Antibody substitutions against a DUF2513 domain-containing protein

A surface that mixes charged side chains, hydrophobic helix faces and exposed loop backbone poses a chemical problem: a binder must cover the greasy parts without leaving buried polar groups unpaired. The target here, a DUF2513 domain-containing protein from Methylobacteriaceae, presents such a surface to an antibody Fv.

Target sequence: MKRDMDLVRDLLLHIEGLLGRPGTNYLLEGWNDDMRLPGWEPEMVNHHLKMLADGGLIELCRSQPAGTGVMTMGLSWDGRDFLDTVRDPEVWKRTKEGASKMGGWTFGLLKDLGTAYLKHVAKERLGLDL

Starting Fv: VH: EVQLVQSGAEVKKPGESLKISCKGSGYTDDDIVVGWVRQMPGKGLEWMGMIFIDFSVTRYSPSFQGQVTISADKSITTAYLQWSSLKASDTAMYYCARTEKIDGVFVLDPWGQGTLVTVSS VL: DIVMTQTPLSSPVTLGQPASISCRSSQSLVDDDGNTGLSWLQQRPGQPPRLLIYKVSNRFSGVPDRFSGSGAGTDFTLKISRVEAEDVGVYYCMQSVQAPFTFGGGTKVEIK

Structure prediction before any mutation:
């Protein structure tokens, strides 16, 4: 199954929007109505949910379904930090361009590129040395 | 024409620090990625890692993570490879090479001339 | 890590005769876009490596047409149709599909 980092970002945004109360557990499953994302096949969604879980970007419940889907308590600390770094569409665009030039799409690399771009913008536009 | 010029050969003792350089010239764009490759005496090539110079973002081979530091100075288009404490086993030729995507694949071209590092008691 | 295995380790060749170098990868070198990230490098004695072939079969600028690359998936070949004195050196295959980029062990081509 091909990895698509735009789907990763779209999923993180979507999951952020689903969670309302502390302590709520959610079954995330690509075939569920609340996980039907425009332009993405449910099988792709499930593959990328697994990838988010394996990457530690969503907080897993102790119990997991035997089949497809992920039981989550929401975005992990790392997941929120990653999303905050790449939330702005221009930062995301530049992050993907850098990742393409470095031949990698790991969450760590994407976060490093996004952070570097944000620091560059802060220095260039505001004179801040972060 | 893109060129990479490396700093000169080094003779060091175990425990000493070292920083070698790779200065680029002739670039026509801003997005420069430089990789470092080790060649131990009489051995093959080993990719150590790379750096996106403009933003100092690095990737390391797992074999070299924590063993060396890759850094850059974008104002002079220069990448660096650094050891805090050299070992005799660091004796090798070290090359820099530009990492570039050509026709959808990554290549290493051009290469610097190499920096021979000799670490002996 | 993708392991790259080259054979032979040494290829002594009579001047003007062909040479053939094999490279095998531990997994497919075809990326998500369908491109094959396999390159061949030449290292002449006392010189840095230089790019010969990229994307399996594309000769890099300035490389003589006696060099050719072929293969697919996990099996690749570099051929020199008629070895010349200037072709002496060590040849490496390299994969650039995923980090860490990895090299074959090298094949020394020499005139016997």
């Amino acid at each position: 199954m091909k990895r698509d980092m735009d789907l990763v970002r779209d999923l993180l945004l979507h999951i952020e929007g689903l969670l309302g109360r502390p302590g709520t557990n959610y079954l995330l499953e690509g075939w569920n109505d609340d996980m039907r994302l425009p332009g993405w096949e449910p099988e792709m969604v499930n593959h990328h949910l697994k990838m988010l879980a394996d990457g530690g970007l969503i907080e897993l419940c102790r119990s997991q379904p035997a089949g497809t889907g992920v039981m989550t308590m929401g975005l992990s600390w790392d997941g929120r930090d990653f999303l905050d770094t790449v939330r702005d569409p221009e930062v995301w665009k530049r992050t993907k361009e850098g990742a393409s030039k470095m031949g990698g799409w790991t969450f760590g690399l994407l976060k490093d590129l996004g952070t570097a771009y944000l620091k560059h913008v802060a220095k260039e536009r505001l004179g801040l040395d972060l | 024409e893109v060129q990479l010029v490396q700093s000169g050969a080094e003779v060091k003792k175990p425990g000493e620090s070292l920083k070698i350089s790779c200065k680029g010239s002739g670039y026509t764009d801003d997005d420069i990625v430089v990789g470092w490759v080790r060649q131990m005496p009489g051995k093959g090539l080993e990719w150590m890692g790379m750096i996106f110079i403009d933003f100092s973002v690095t990737r390391y081979s797992p074999s070299f993570q924590g063993q060396v530091t890759i850094s850059a100075d974008k104002s002079i288009t220069t990448a660096y490879l650094q050891w805090s404490s050299l070992k005799a086993s660091d004796t090798a030729m070290y090359y820099c090479a530009r990492t570039e995507k050509i026709d959808g694949v990554f290549v290493l071209d051009p290469w610097g001339q190499g920096t021979l590092v000799t670490v002996s008691s | 890590d993708i392991v790259m295995t080259q054979t032979p380790l040494s290829s002594p060749v009579t001047l003007g005769q062909p040479a053939s170098i094999s490279c095998r990868s531990s997994q497919s070198l075809v990326d998500d876009d369908g491109n094959t990230g396999l390159s061949w490098l030449q290292q002449r004695p006392g010189q840095p490596p230089r790019l010969l072939i990229y994307k399996v079969s594309n000769r890099f600028s300035g490389v003589p047409d006696r060099f050719s690359g072929s293969g697919a998936g996990t099996d690749f070949t570099l051929k020199i149709s008629r070895v010349e004195a200037e072709d002496v050196g060590v040849y490496y295959c390299m994969q650039s599909v995923q980090a860490p980029f990895t090299f074959g062990g090298g094949t020394k081509v020499e005139i016997k």

All structures and outcomes described here are computed, and none has been measured in the laboratory. Antibody residues carry the prefix H: or L: for the heavy or light chain and are numbered sequentially along each chain; residues without a prefix belong to the target. Each design is made from the running best and compared with it. At first that is the starting Fv, whose position on the target is uncertain.

Design 1. There is reason to expect that changing L:Asp33 to Phe makes binding to the target weaker. An aromatic ring replaces a negative charge in CDR-L1, but neither version is placed reliably enough for contacts to explain the result.

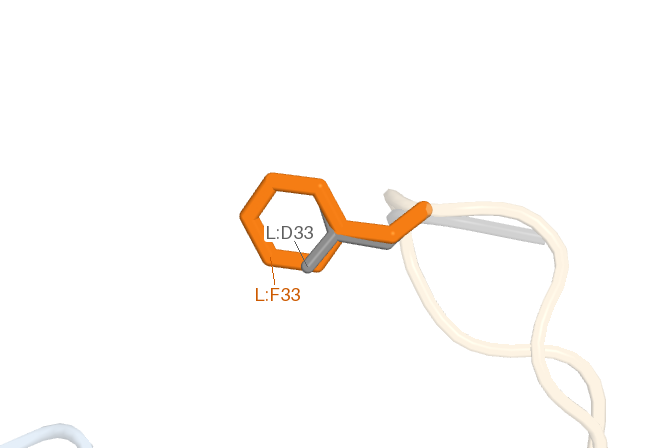
L:Asp33 to Phe, with the old binder laid onto the new pose, shows the old side chain in gray and the new in orange; target residues, blue in other close-ups, are too distant to draw. These views use one predicted model apiece and draw its polar contacts as dashes; the text follows the consensus of the predictions, so the two can differ.

Design 2. The H:Arg59 to Gln variant's predicted affinity for the target decreases. Glutamine can still form hydrogen bonds from this CDR-H2 position, but it lacks arginine's charge and reach. Without a dependable pose, it is unclear which loss matters.

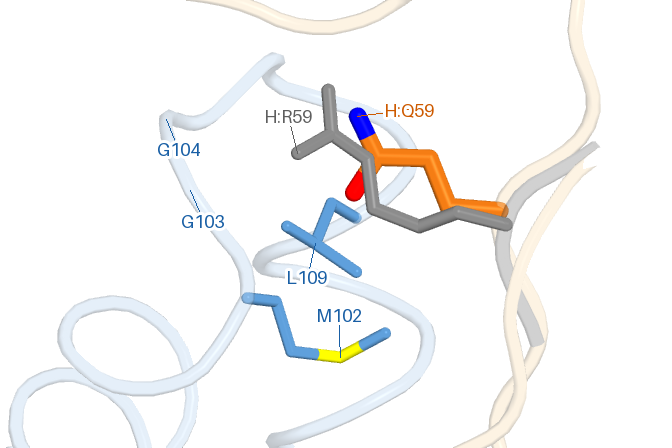
H:Arg59 to Gln, with target Met102, Gly103, Gly104 and Leu109.

Design 3. Calculations indicate that H:Arg59 to Leu, together with H:Phe106 to Tyr, disfavors complex formation. The first substitution removes a charge from CDR-H2, and the second adds a hydroxyl to a ring in CDR-H3. The pose remains uncertain, and their effects cannot be separated.

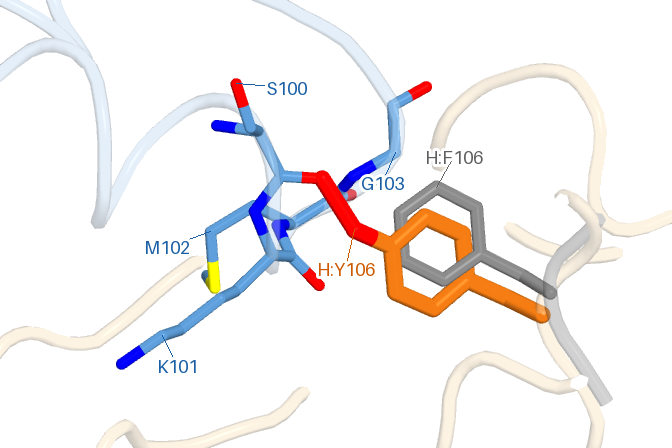
H:Phe106 to Tyr, with target Ser100, Lys101, Met102 and Gly103.

Design 4. Changing H:Phe55 to Trp is expected to weaken binding. This CDR-H2 side chain stays aromatic but grows, and there are no trustworthy contacts to show whether bulk is the problem.

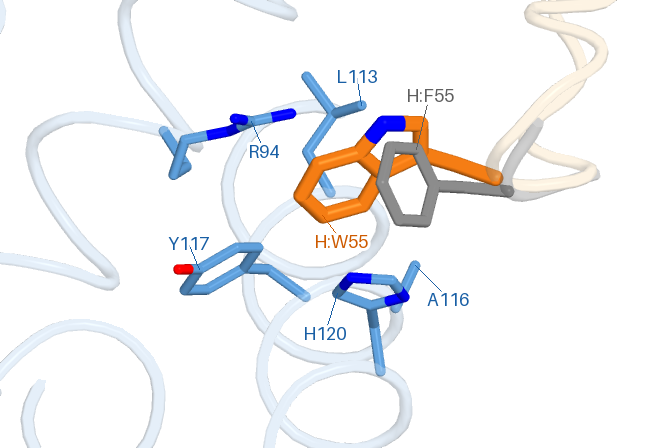
H:Phe55 to Trp, with target Arg94, Leu113, Ala116, Tyr117 and His120.

Design 5. The H:Phe55 to His variant's modelled affinity decreases. The pose is again unresolved. Since both a larger ring and a smaller, more polar one fare worse, phenylalanine may offer a suitable balance of size and hydrophobicity.

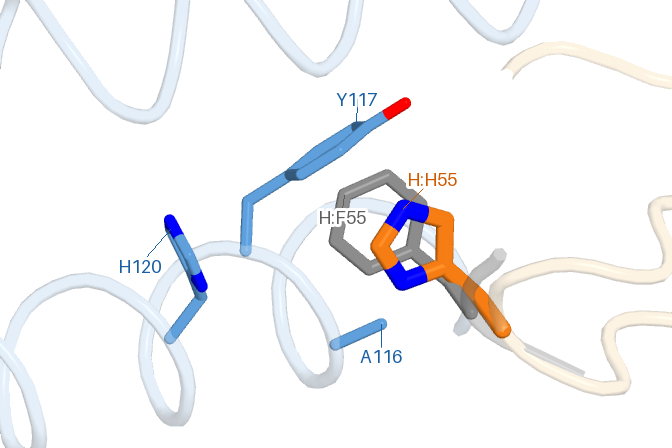
H:Phe55 to His, with target Ala116, Tyr117 and His120.

Design 6. Calculations indicate that H:Arg59 to Asn disfavors complex formation. No reliable pose emerges, but both neutral amides have now fallen short of arginine, suggesting that its length or charged tip is useful. The starting Fv remains the running best.

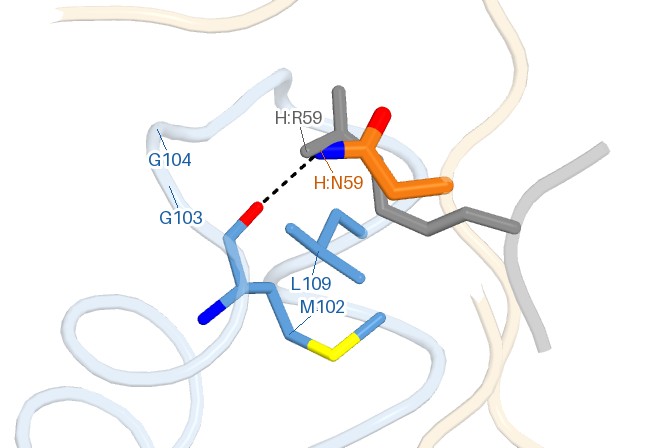
H:Arg59 to Asn, with target Met102, Gly103, Gly104 and Leu109.

Design 7. There is reason to expect that H:Val33 to Phe makes binding stronger. The antibody now takes a well-defined position, with the new CDR-H1 ring lying against target Lys101 and Met102. Methionine and the hydrocarbon stem of lysine both offer nonpolar surface, which phenylalanine probably reaches better than valine. This design becomes the running best.

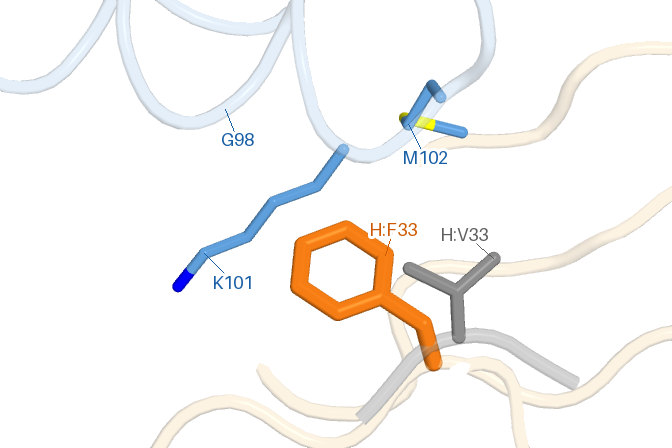
H:Val33 to Phe, with target Gly98, Lys101 and Met102.

Design 8. The H:Phe106 to Asp variant's predicted affinity increases greatly. The old CDR-H3 ring rests against target Ser100 and Lys101, whereas aspartate keeps only the Lys101 contact. Elsewhere, H:Phe52 gains packing against target Met102, and H:Lys101 against target Lys101. A negative charge near a lysine may help, but removing the ring may also simply let neighboring residues settle closer. The substitution is carried forward.

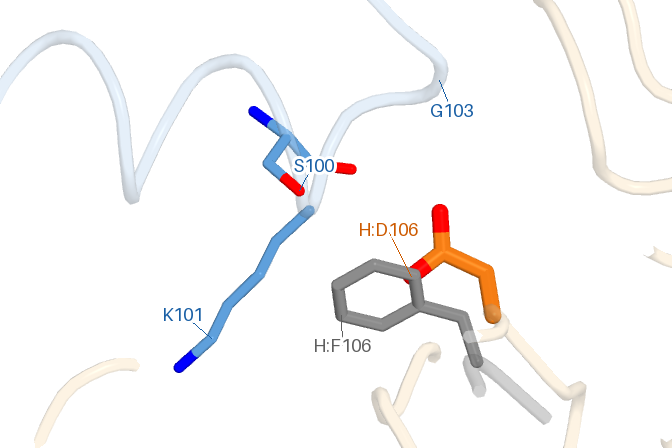
H:Phe106 to Asp, with target Ser100, Lys101 and Gly103.

Design 9. Calculations indicate that returning H:Phe33 to Val while changing L:Ala99 to Asp strongly disfavors complex formation. In the running best, H:Phe33 covers target Lys101 and Met102, while L:Ala99 in CDR-L3 nestles against Gly103 and shares a backbone-to-backbone hydrogen bond with it. The variant can no longer be placed reliably. Design 7 suggests that losing the ring contributes; a carboxylate beside the target's backbone may also be costly, but its effect is not isolated.

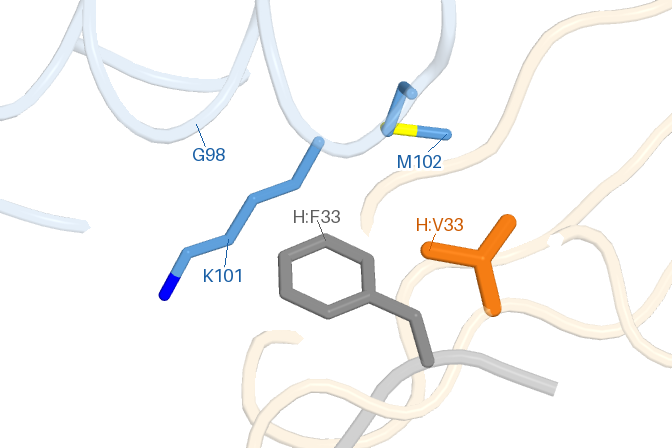
H:Phe33 to Val, with target Gly98, Lys101 and Met102.

Design 10. Combining H:Asp31 to Ala with L:Gln98 to Arg is expected to weaken binding. In CDR-H1, aspartate grazes target Lys101 and Tyr117, and alanine only Lys101. In CDR-L3, either side chain just brushes Gly103. H:Val57 also loses its packing against Met102. Both substitutions make the antibody more positive, which may be unwelcome near a target lysine, though neither can be blamed alone.

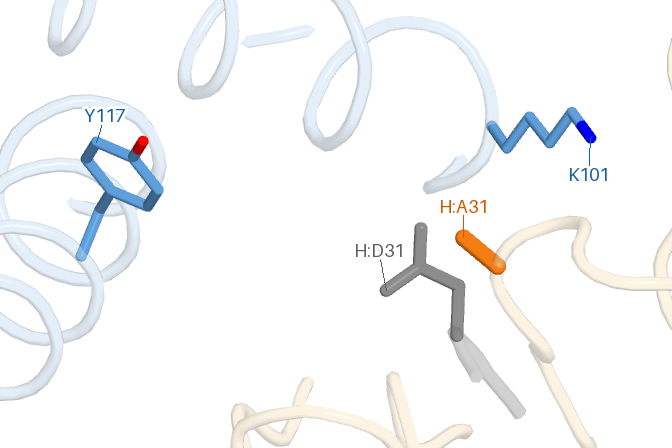
H:Asp31 to Ala, with target Lys101 and Tyr117.

Design 11. The H:Val57 to Tyr variant's computed affinity falls sharply. Valine in CDR-H2 fits against target Met102, Asp112 and Leu113; tyrosine instead meets Leu109 and Asp112, forming a hydrogen bond with the latter. The antibody shifts, gaining contacts through H:Asp29, H:Asp30 and H:Met50, but H:Phe52 comes off Met102 and Tyr117, and H:Phe55 off Ala116. The new interactions apparently do not repay the lost aromatic packing.

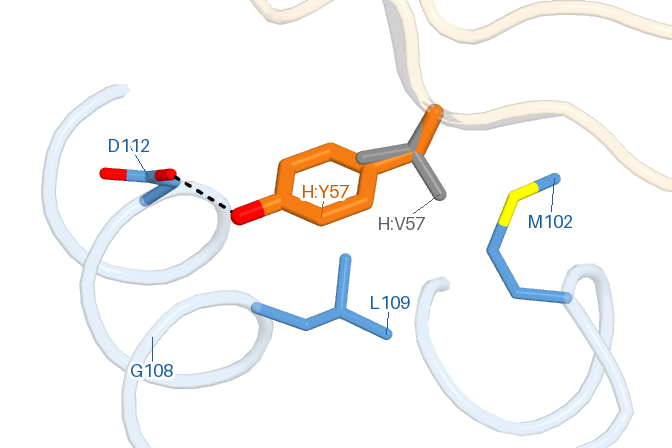
H:Val57 to Tyr, with the old binder laid onto the new pose, beside target Met102, Gly108, Leu109 and Asp112.

Design 12. Calculations indicate that H:Met50 to Asp strongly disfavors complex formation. The CDR-H2 methionine lies against target Met102, and with aspartate the pose becomes uncertain. A short, charged side chain probably loses that nonpolar contact and is costly to remove from water. Design 8 remains the running best.

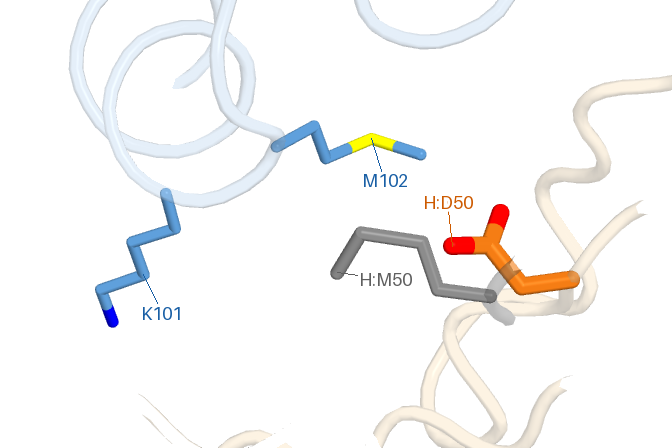
H:Met50 to Asp, with target Lys101 and Met102.

Design 13. There is reason to expect that H:Asp54 to Leu strengthens binding. Aspartate at this CDR-H2 position has no consistent partner, and leucine only skims target His120. Meanwhile, L:Asp32 gains contact with target Lys2, and H:Arg59 loses its packing against Leu109. These changes do not clearly explain the gain. The design becomes the running best.

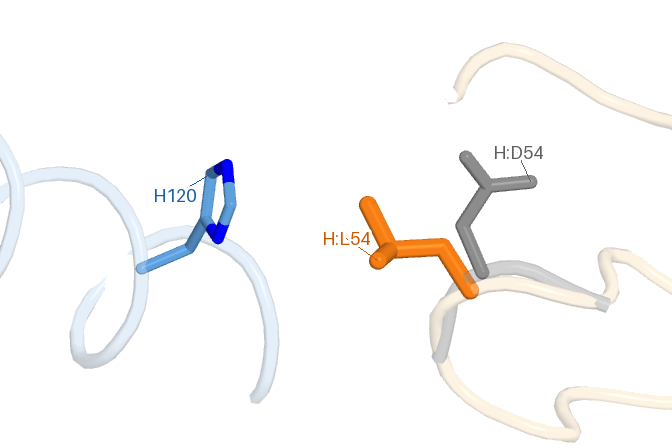
H:Asp54 to Leu, with target His120.

Design 14. The H:Lys101 to Glu variant's predicted affinity is roughly maintained. The CDR-H3 lysine lies against target Ser100 and Lys101, whereas glutamate makes only glancing contact with the latter. The salt bridge from H:Asp31 to target Lys101 also disappears. Relieving repulsion between the two lysines may offset these losses. The substitution is not kept.

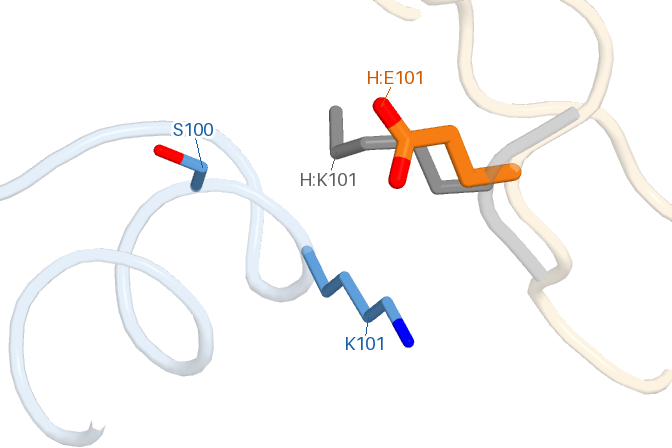
H:Lys101 to Glu, with target Ser100 and Lys101.

Design 15. Calculations indicate that H:Val57 to Asn strongly disfavors complex formation. Like tyrosine, asparagine touches target Leu109 and hydrogen-bonds to Asp112 while giving up Met102 and Leu113. The antibody moves: H:Asp29 reaches His120, H:Asp31 trades its salt bridge for contacts with Tyr117, and both H:Phe52 and H:Phe55 leave Tyr117. Because a small and a large replacement both do badly, valine's nonpolar fit seems to matter beyond size alone.

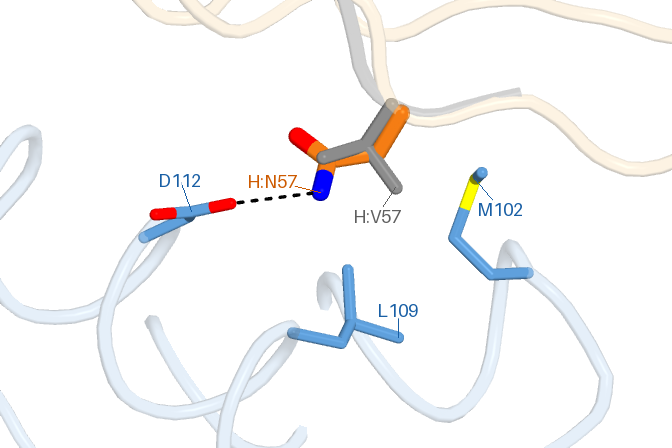
H:Val57 to Asn, with the old binder laid onto the new pose, beside target Met102, Leu109 and Asp112.

Design 16. Combining H:Leu54 to Glu with H:Asp106 to Leu is expected to make binding stronger. H:Glu54 skims target His120, as its predecessor does. H:Asp106 only grazes target Ser100, Lys101 and Gly103 in the running best, whereas H:Leu106 sits against Lys101. H:Lys101 loses its packing against target Ser100 and Lys101. Leucine may suit the target lysine's hydrocarbon stem, but neither substitution can be credited separately. Both are kept, which suggests that a negative charge at H:106 is not essential.

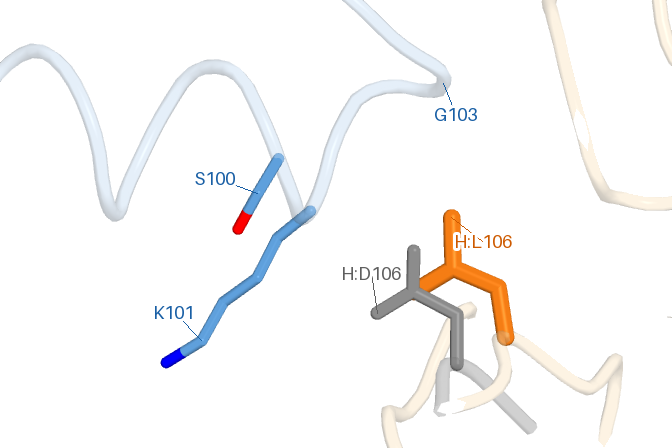
H:Asp106 to Leu, with target Ser100, Lys101 and Gly103.

Design 16 is the overall best, with a confidently modelled interface and much better predicted binding than the start. Its net substitutions are H:Val33 to Phe, H:Asp54 to Glu and H:Phe106 to Leu.

Final Fv: VH: EVQLVQSGAEVKKPGESLKISCKGSGYTDDDIFVGWVRQMPGKGLEWMGMIFIEFSVTRYSPSFQGQVTISADKSITTAYLQWSSLKASDTAMYYCARTEKIDGVLVLDPWGQGTLVTVSS VL: DIVMTQTPLSSPVTLGQPASISCRSSQSLVDDDGNTGLSWLQQRPGQPPRLLIYKVSNRFSGVPDRFSGSGAGTDFTLKISRVEAEDVGVYYCMQSVQAPFTFGGGTKVEIK

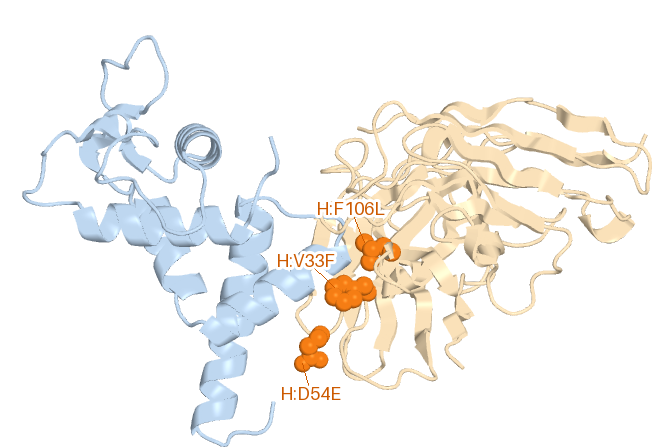
The whole final complex, with the target pale blue, the antibody pale orange and side chains that differ from the start as orange spheres.

The predictions favor a binder that surrounds target Met102 with nonpolar side chains: phenylalanine at H:33 and H:52, methionine at H:50 and a compact valine at H:57. H:Phe52 and H:Phe55 extend this cover across Leu113, Ala116, Tyr117 and His120. Target Lys101 is met in two ways, by a salt bridge from H:Asp31 and by packing from H:Phe33 and a nonaromatic residue at H:106. The peripheral position H:54 accepts quite different side chains.

At the target's glycine loop, the favored design supplies backbone partners. H:Arg59 hydrogen-bonds to the backbone of Met102, Gly103 and Gly104, while the small L:Ala99 pairs its own backbone with Gly103, against which L:Phe101 also rests. The predictions argue against aspartate at H:50, polar replacements at H:57, shorter neutral residues at H:59, and tryptophan or histidine at H:55. They also warn against gaining a hydrogen bond at the cost of the hydrophobic packing around Met102 and Tyr117.